User: Which surface of the target, ABC-three component system middle component 6 from Clostridium sp., does this nanobody cover?

Target: MILPKKQIKLSESLFALGAVILSNIKRHTPLDQIWEKVSSQKDLKVKFTFDSFILTLDYLYTIGSIDIDEKGDIFRCI

Starting nanobody: DVQLQESGGGLVQAGGSLRLSCAASGSTISDYYVGWWRQAPGKEREFVARITNDGSTYLADSVKGRFTISIDSAENTLALQMNRLKPEDTAVYYCFAIGRRFYWGQGTQVTVSS

Expert: It covers a largely nonpolar patch of helices and strands, including target L31, W35, F50, I54, L57 and I68, bordered by target D32 and the K71–D73 turn. Numbering is sequential along each chain, not by an antibody scheme. All structures and binding outcomes here are computed predictions, not measurements.

User: Binder Y33, in CDR1, hydrogen-bonds to target D32 and rests against K71 and G72. Would Y33->Q leave predicted binding unaffected?

Expert: No, predicted binding rises sharply, making this the best design so far. Glutamine hydrogen-bonds to target D73 and the K71 backbone, while binder I98 and F102 gain packing. A flexible polar side chain seems to suit this turn better than the ring.

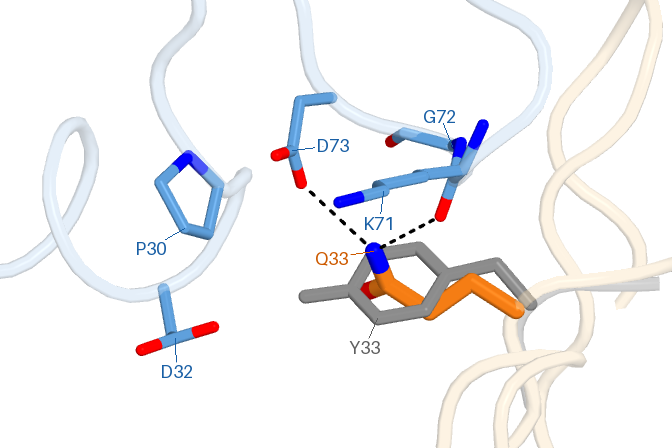
Y33->Q beside target D32, K71 and D73, with the old side chain gray, the new orange and target residues blue. Here and below, any dashes link polar atoms that lie close in one sampled model; the description keeps to bonds found in a majority of the models.

User: Building on that, Q33->T/N53->Y/I98->N/G99->V also alters CDR2 and CDR3. Binder I98 packs against target L31, I68 and G72, while N53 grazes E70 and G99 grazes I68. True or false: predicted binding weakens.

Expert: True, it weakens. Binder Y53 meets target K71 and N98 bonds to the G72 backbone, but contacts with target D73 and L31 disappear. Those losses may contribute, though no mutation is isolated.

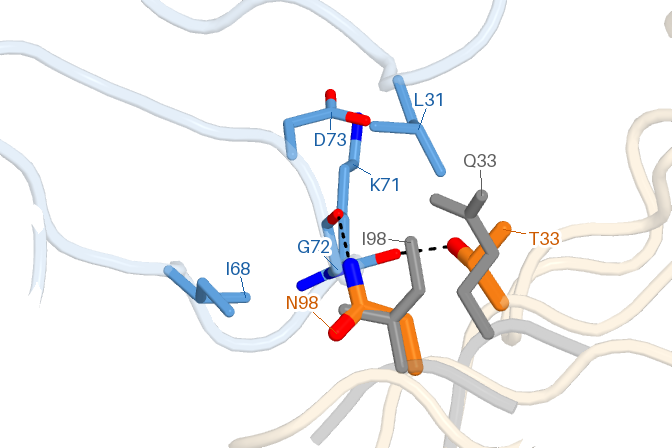
I98->N and Q33->T near target L31, I68, G72 and D73.

User: Binder R50, in CDR2, lies against target P30 and forms a salt bridge with D32. Will R50->N strengthen predicted engagement?

Expert: No, it is predicted to be far weaker, with no reliable pose. Short, neutral asparagine probably cannot replace arginine's reach and charge pairing.

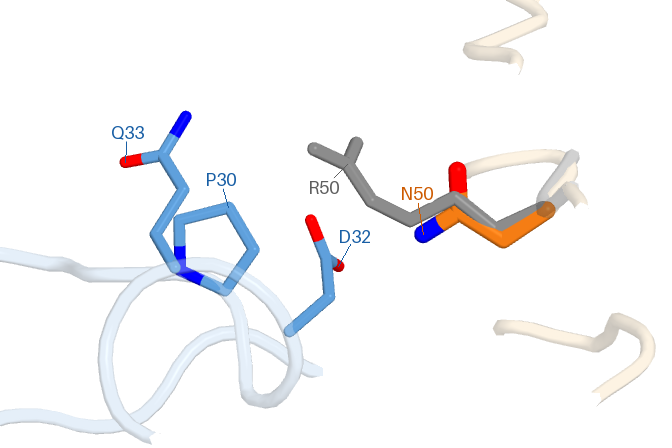
R50->N overlaid on the earlier pose, near target P30 and D32.

User: Binder Q33 bonds to target D73 and the K71 backbone. Does Q33->T alone compromise recognition?

Expert: No, predicted recognition is essentially unaffected. Threonine keeps only the backbone bond, suggesting that the bond to target D73 is dispensable.

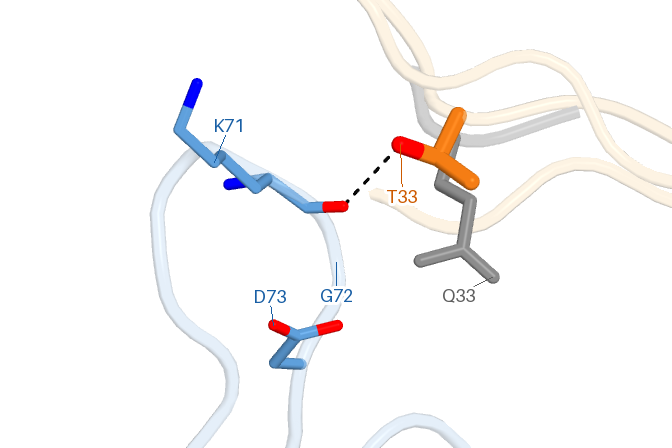
Q33->T beside target K71, G72 and D73.

User: Binder D31 has no lasting contact, T52 and D54 brush target K71, and R50 pairs with D32. Should we expect improvement from D31->N/R50->S/T52->I/D54->Q?

Expert: No, expect a steep decline, and the pose is uncertain. Losing binder R50 is the likeliest cause, since replacing it alone is similarly damaging.

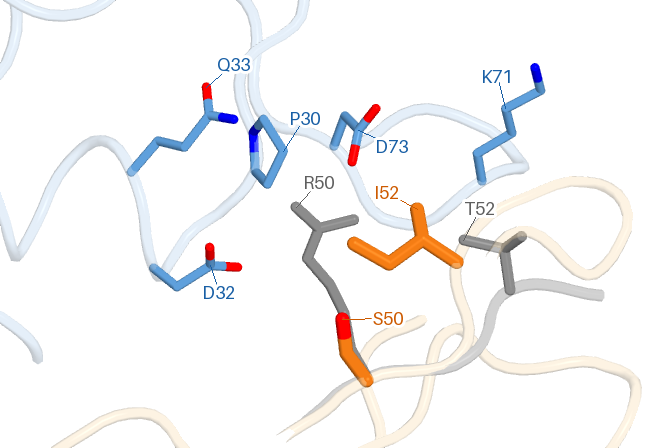
R50->S and T52->I overlaid on the earlier pose, near target D32 and K71.

User: D31->A/R50->M/I98->L/R100->Y changes that pairing arginine, idle D31, the packed I98, and R100, which skims target Y61 and I68. Is it predicted to bind better?

Expert: No, it is predicted to be far worse, again without a dependable pose. Methionine is long but uncharged, so it cannot form the salt bridge, though the other mutations may contribute.

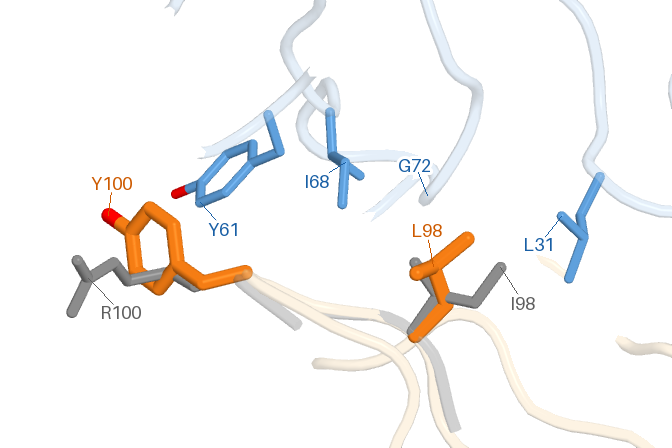
I98->L and R100->Y overlaid on the earlier pose, near target L31, Y61 and I68.

User: Binder F102, in CDR3, contacts target L31, I54, L57, I68 and I74. Would R50->K/T52->G/I98->P/F102->L, which also changes the residues facing target D32, K71 and G72, leave predicted binding unaffected?

Expert: No, predicted binding drops sharply. Lysine keeps the salt bridge, but binder P98 packs only against target G72, and L102 only against I68. Charge pairing seems insufficient with so much packing lost, and proline may distort the loop.

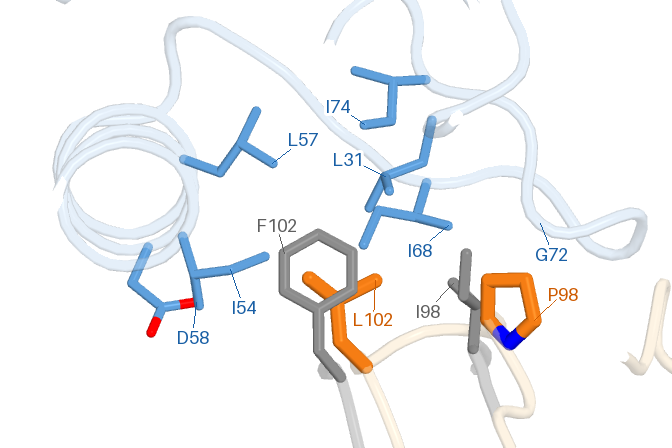
F102->L and I98->P near target L31, I54, L57 and I68.

User: True or false: F102->L alone, replacing the ring in that nonpolar patch, weakens predicted binding.

Expert: False; predicted binding is roughly equal. Leucine only grazes target I54, so the contacts do not explain this tolerance.

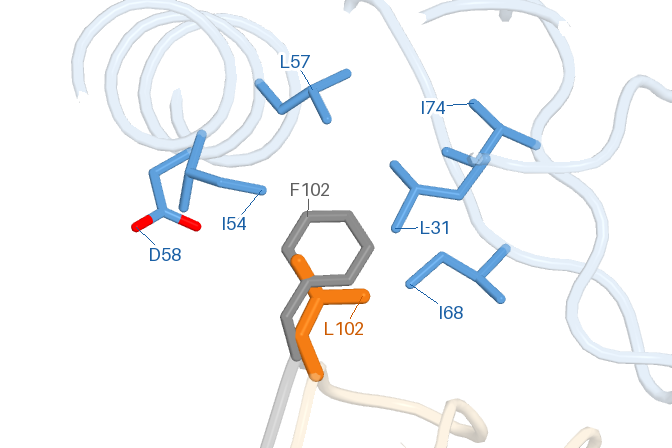
F102->L near target L31, I54, L57 and I68.

User: Q33->R/I98->F/G99->N/F102->A changes the binder's link to the target's turn and the CDR3 residues around target I68. Will predicted engagement strengthen?

Expert: No, it becomes far weaker in the prediction. Binder R33 pairs with target D73, F98 packs against L31, I68 and I74, and R100 reaches Y61, but A102 merely brushes I54. Alanine may leave the patch underfilled.

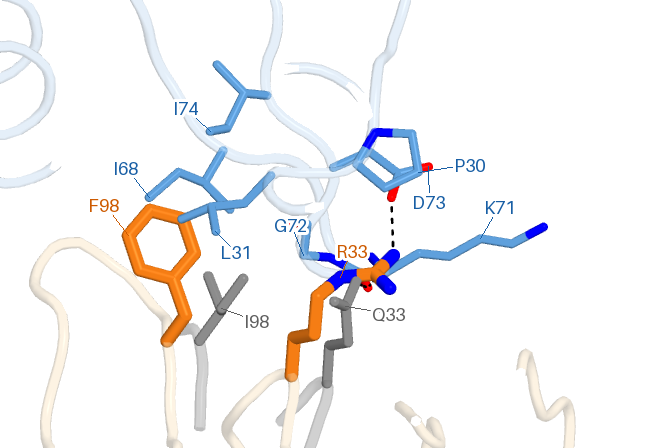
Q33->R and I98->F near target L31, I68, D73 and I74.

User: T28->D/Q33->R/I98->F/F102->A alters the same turn-facing and packing residues, plus binder T28, which has no stable contact. Does it compromise recognition?

Expert: Yes, predicted recognition suffers greatly. Binder R33 bonds to the backbone of target E70 and K71, and F98 packs nearby, but D28 and A102 hold no lasting contact. Alanine is again a suspect, though not isolated.

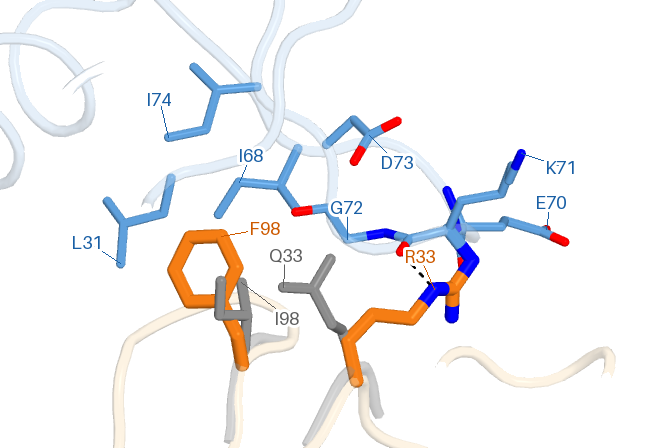
Q33->R and I98->F near target I68, E70, K71 and I74.

User: Binder F96, at the base of CDR3, makes no persistent contact. Should we expect improvement from F96->D?

Expert: No, expect no meaningful change. Aspartate grazes target L31; binder D54 gains a salt bridge with target K71, while binder F102 loses target I54. These shifts may offset each other.

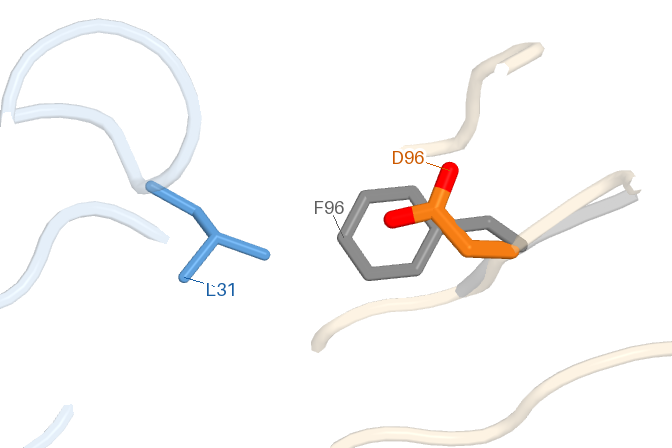
F96->D near target L31.

User: Binder G99 only skims target I68. Is G99->A predicted to bind better?

Expert: No, it is predicted to be comparable. Alanine also skims target I68, probably adding little surface, and some neighbouring CDR3 packing slips without evident cost.

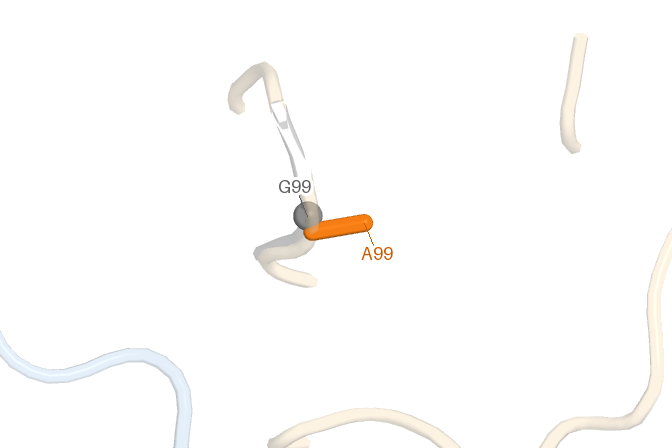
G99->A, with no target residue close enough to draw.

User: Would G99->Y, at that same lightly touching position, leave predicted binding unaffected?

Expert: Yes, essentially unaffected in the prediction. Tyrosine finds no stable partner, so its bulk apparently goes unused.

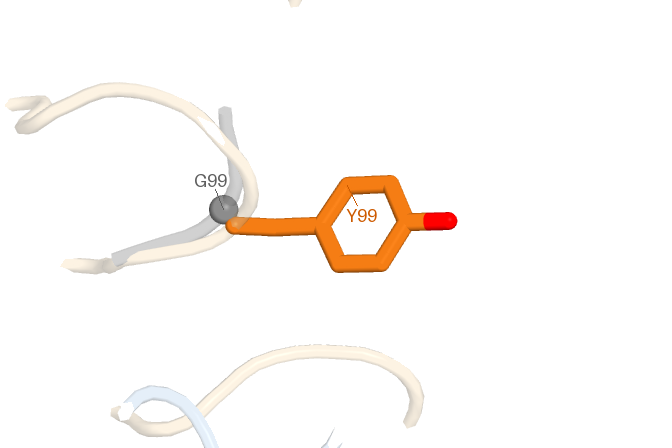
G99->Y, with no target residue near enough to show.

User: Binder I98 sits against target L31, I68 and G72. True or false: I98->G weakens predicted binding.

Expert: False; predicted binding is about equal. Glycine just brushes target K71 and G72, and binder F102 loses some packing, while binder R100 gains target E70. The loop may rearrange to compensate.

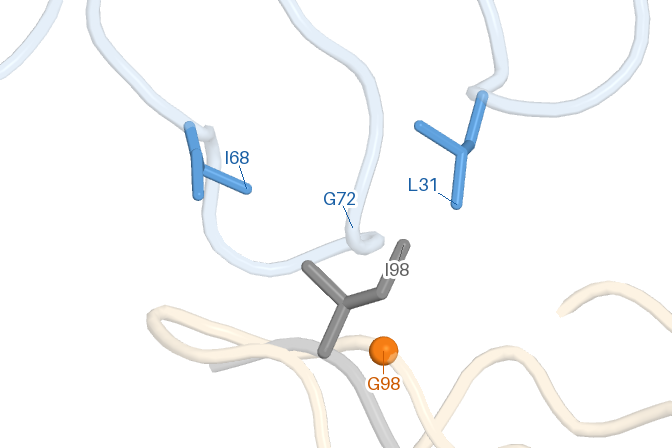
I98->G near target L31, I68 and G72.

User: Q33->K/T52->W/F96->I/I98->H changes binder Q33 and T52 by target K71, idle F96, and I98 on target I68. Will predicted engagement strengthen?

Expert: No, it is predicted to be about as strong. Binder K33 pairs with target D73, W52 lies along the turn, I96 grazes L31 and H98 hydrogen-bonds to Y61. Binder F102 loses target I68 and I74, perhaps cancelling these gains.

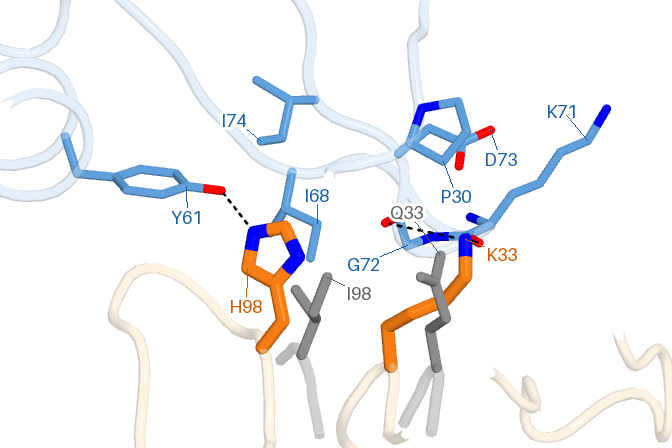
I98->H and Q33->K near target Y61, I68, K71 and D73.

User: Does F102->S, changing the residue nestled among target L31, I54, L57, I68 and I74, compromise recognition?

Expert: Yes, predicted recognition falls steeply. Serine scarcely reaches target I54, and binder I98 loses target L31. Since leucine is tolerated with similarly sparse contact, nonpolar bulk probably matters more than any particular contact.

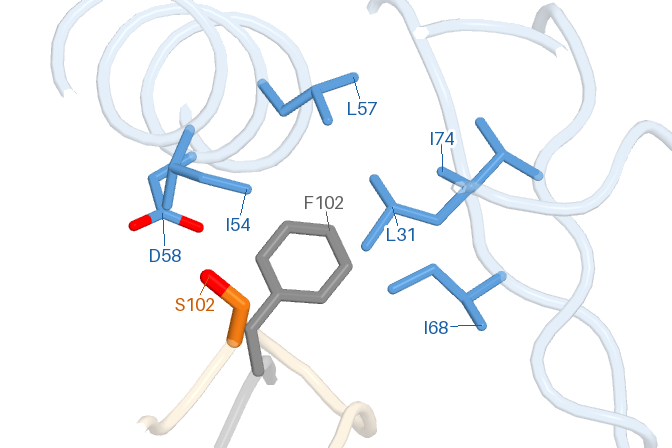
F102->S near target L31, I54, L57 and I68.

User: Binder D31 is idle, T52 and D54 brush target K71, and I98 covers L31, I68 and G72. Should we expect improvement from D31->N/T52->P/D54->E/I98->M?

Expert: No, expect a large decline. Binder M98 packs against target I68 and I74, and the others touch little or nothing. The contacts do not explain the drop; proline might distort CDR2.

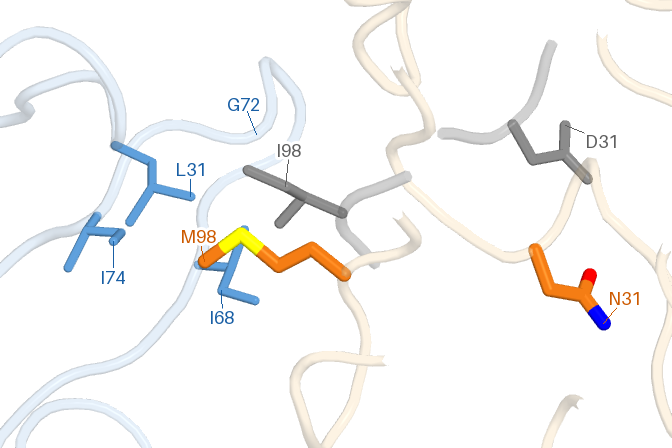
I98->M and D31->N, with target L31, I68, G72 and I74.

User: Binder N53 grazes target E70, G99, R100 and R101 graze I68, and R100 also skims Y61. Is N53->P/G99->R/R100->Y/R101->G predicted to bind better?

Expert: Yes, it is predicted better and becomes the best design so far. Binder P53 packs against target K71, R99 bonds to the I68 backbone and lies along D69 and E70, and Y100's backbone bonds to Y61. Binder G101 makes little contact, while F102 shifts toward target Y61 and W104 gains target L31. Arginine plausibly suits the acidic edge, but the mutations share the credit.

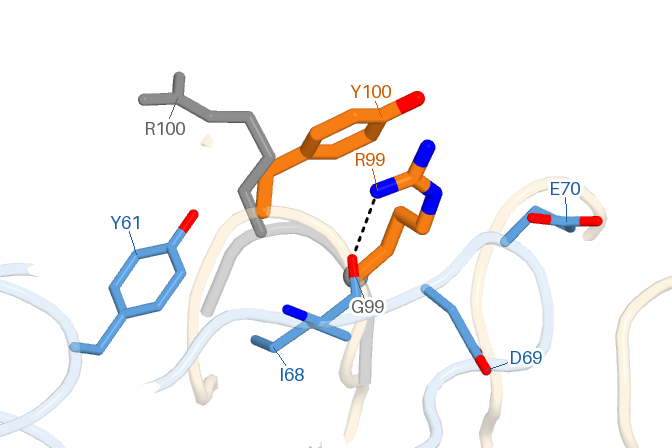
G99->R and R100->Y near target Y61, I68, D69 and E70.

User: In this new design, binder Y100 bonds through its backbone to target Y61. Would Y100->F leave predicted binding unaffected?

Expert: Yes, predicted binding barely changes, so tyrosine stays. Phenylalanine only brushes target Y61, suggesting that neither the hydroxyl nor that bond is essential.

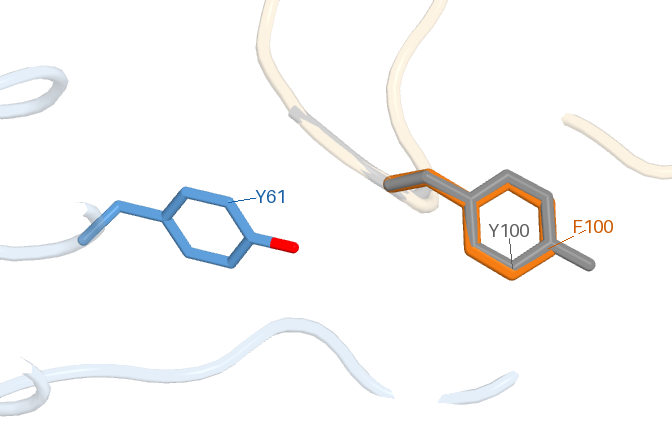
Y100->F beside target Y61.

User: Which design is best overall, and what does this target want?

Expert: Y33->Q/N53->P/G99->R/R100->Y/R101->G has a confidently modelled interface and is predicted to bind far better than the start: DVQLQESGGGLVQAGGSLRLSCAASGSTISDYQVGWWRQAPGKEREFVARITPDGSTYLADSVKGRFTISIDSAENTLALQMNRLKPEDTAVYYCFAIRYGFYWGQGTQVTVSS

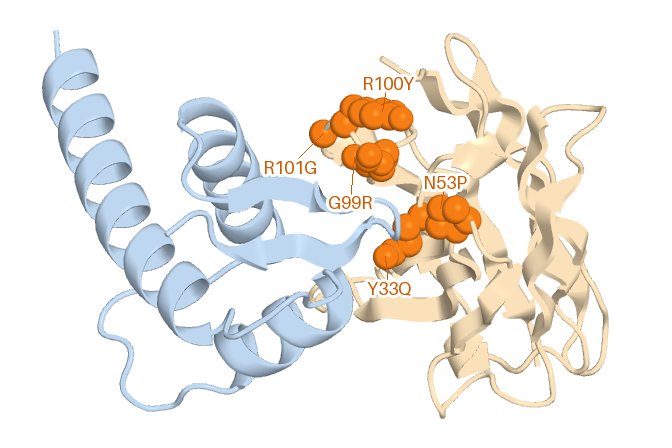
The final complex, with the target pale blue, the binder pale orange and changed side chains as orange spheres.

The predictions favor arginine at binder position 50, paired with target D32, and a sizeable nonpolar residue, phenylalanine or leucine, at 102. At 33, they favor glutamine or threonine over tyrosine, bonding to the target K71 backbone. Binder framework residues W37, E44, R45, F47 and W104 cover the helical face around target W35 and F50, although their importance is untested.

Binder positions 96, 98 and 99 tolerate the single mutations tried, while P53, R99, Y100 and G101 are favored as a group. The predictions argue against neutral residues at 50, small ones at 102, and assuming that extra contacts alone mean tighter binding.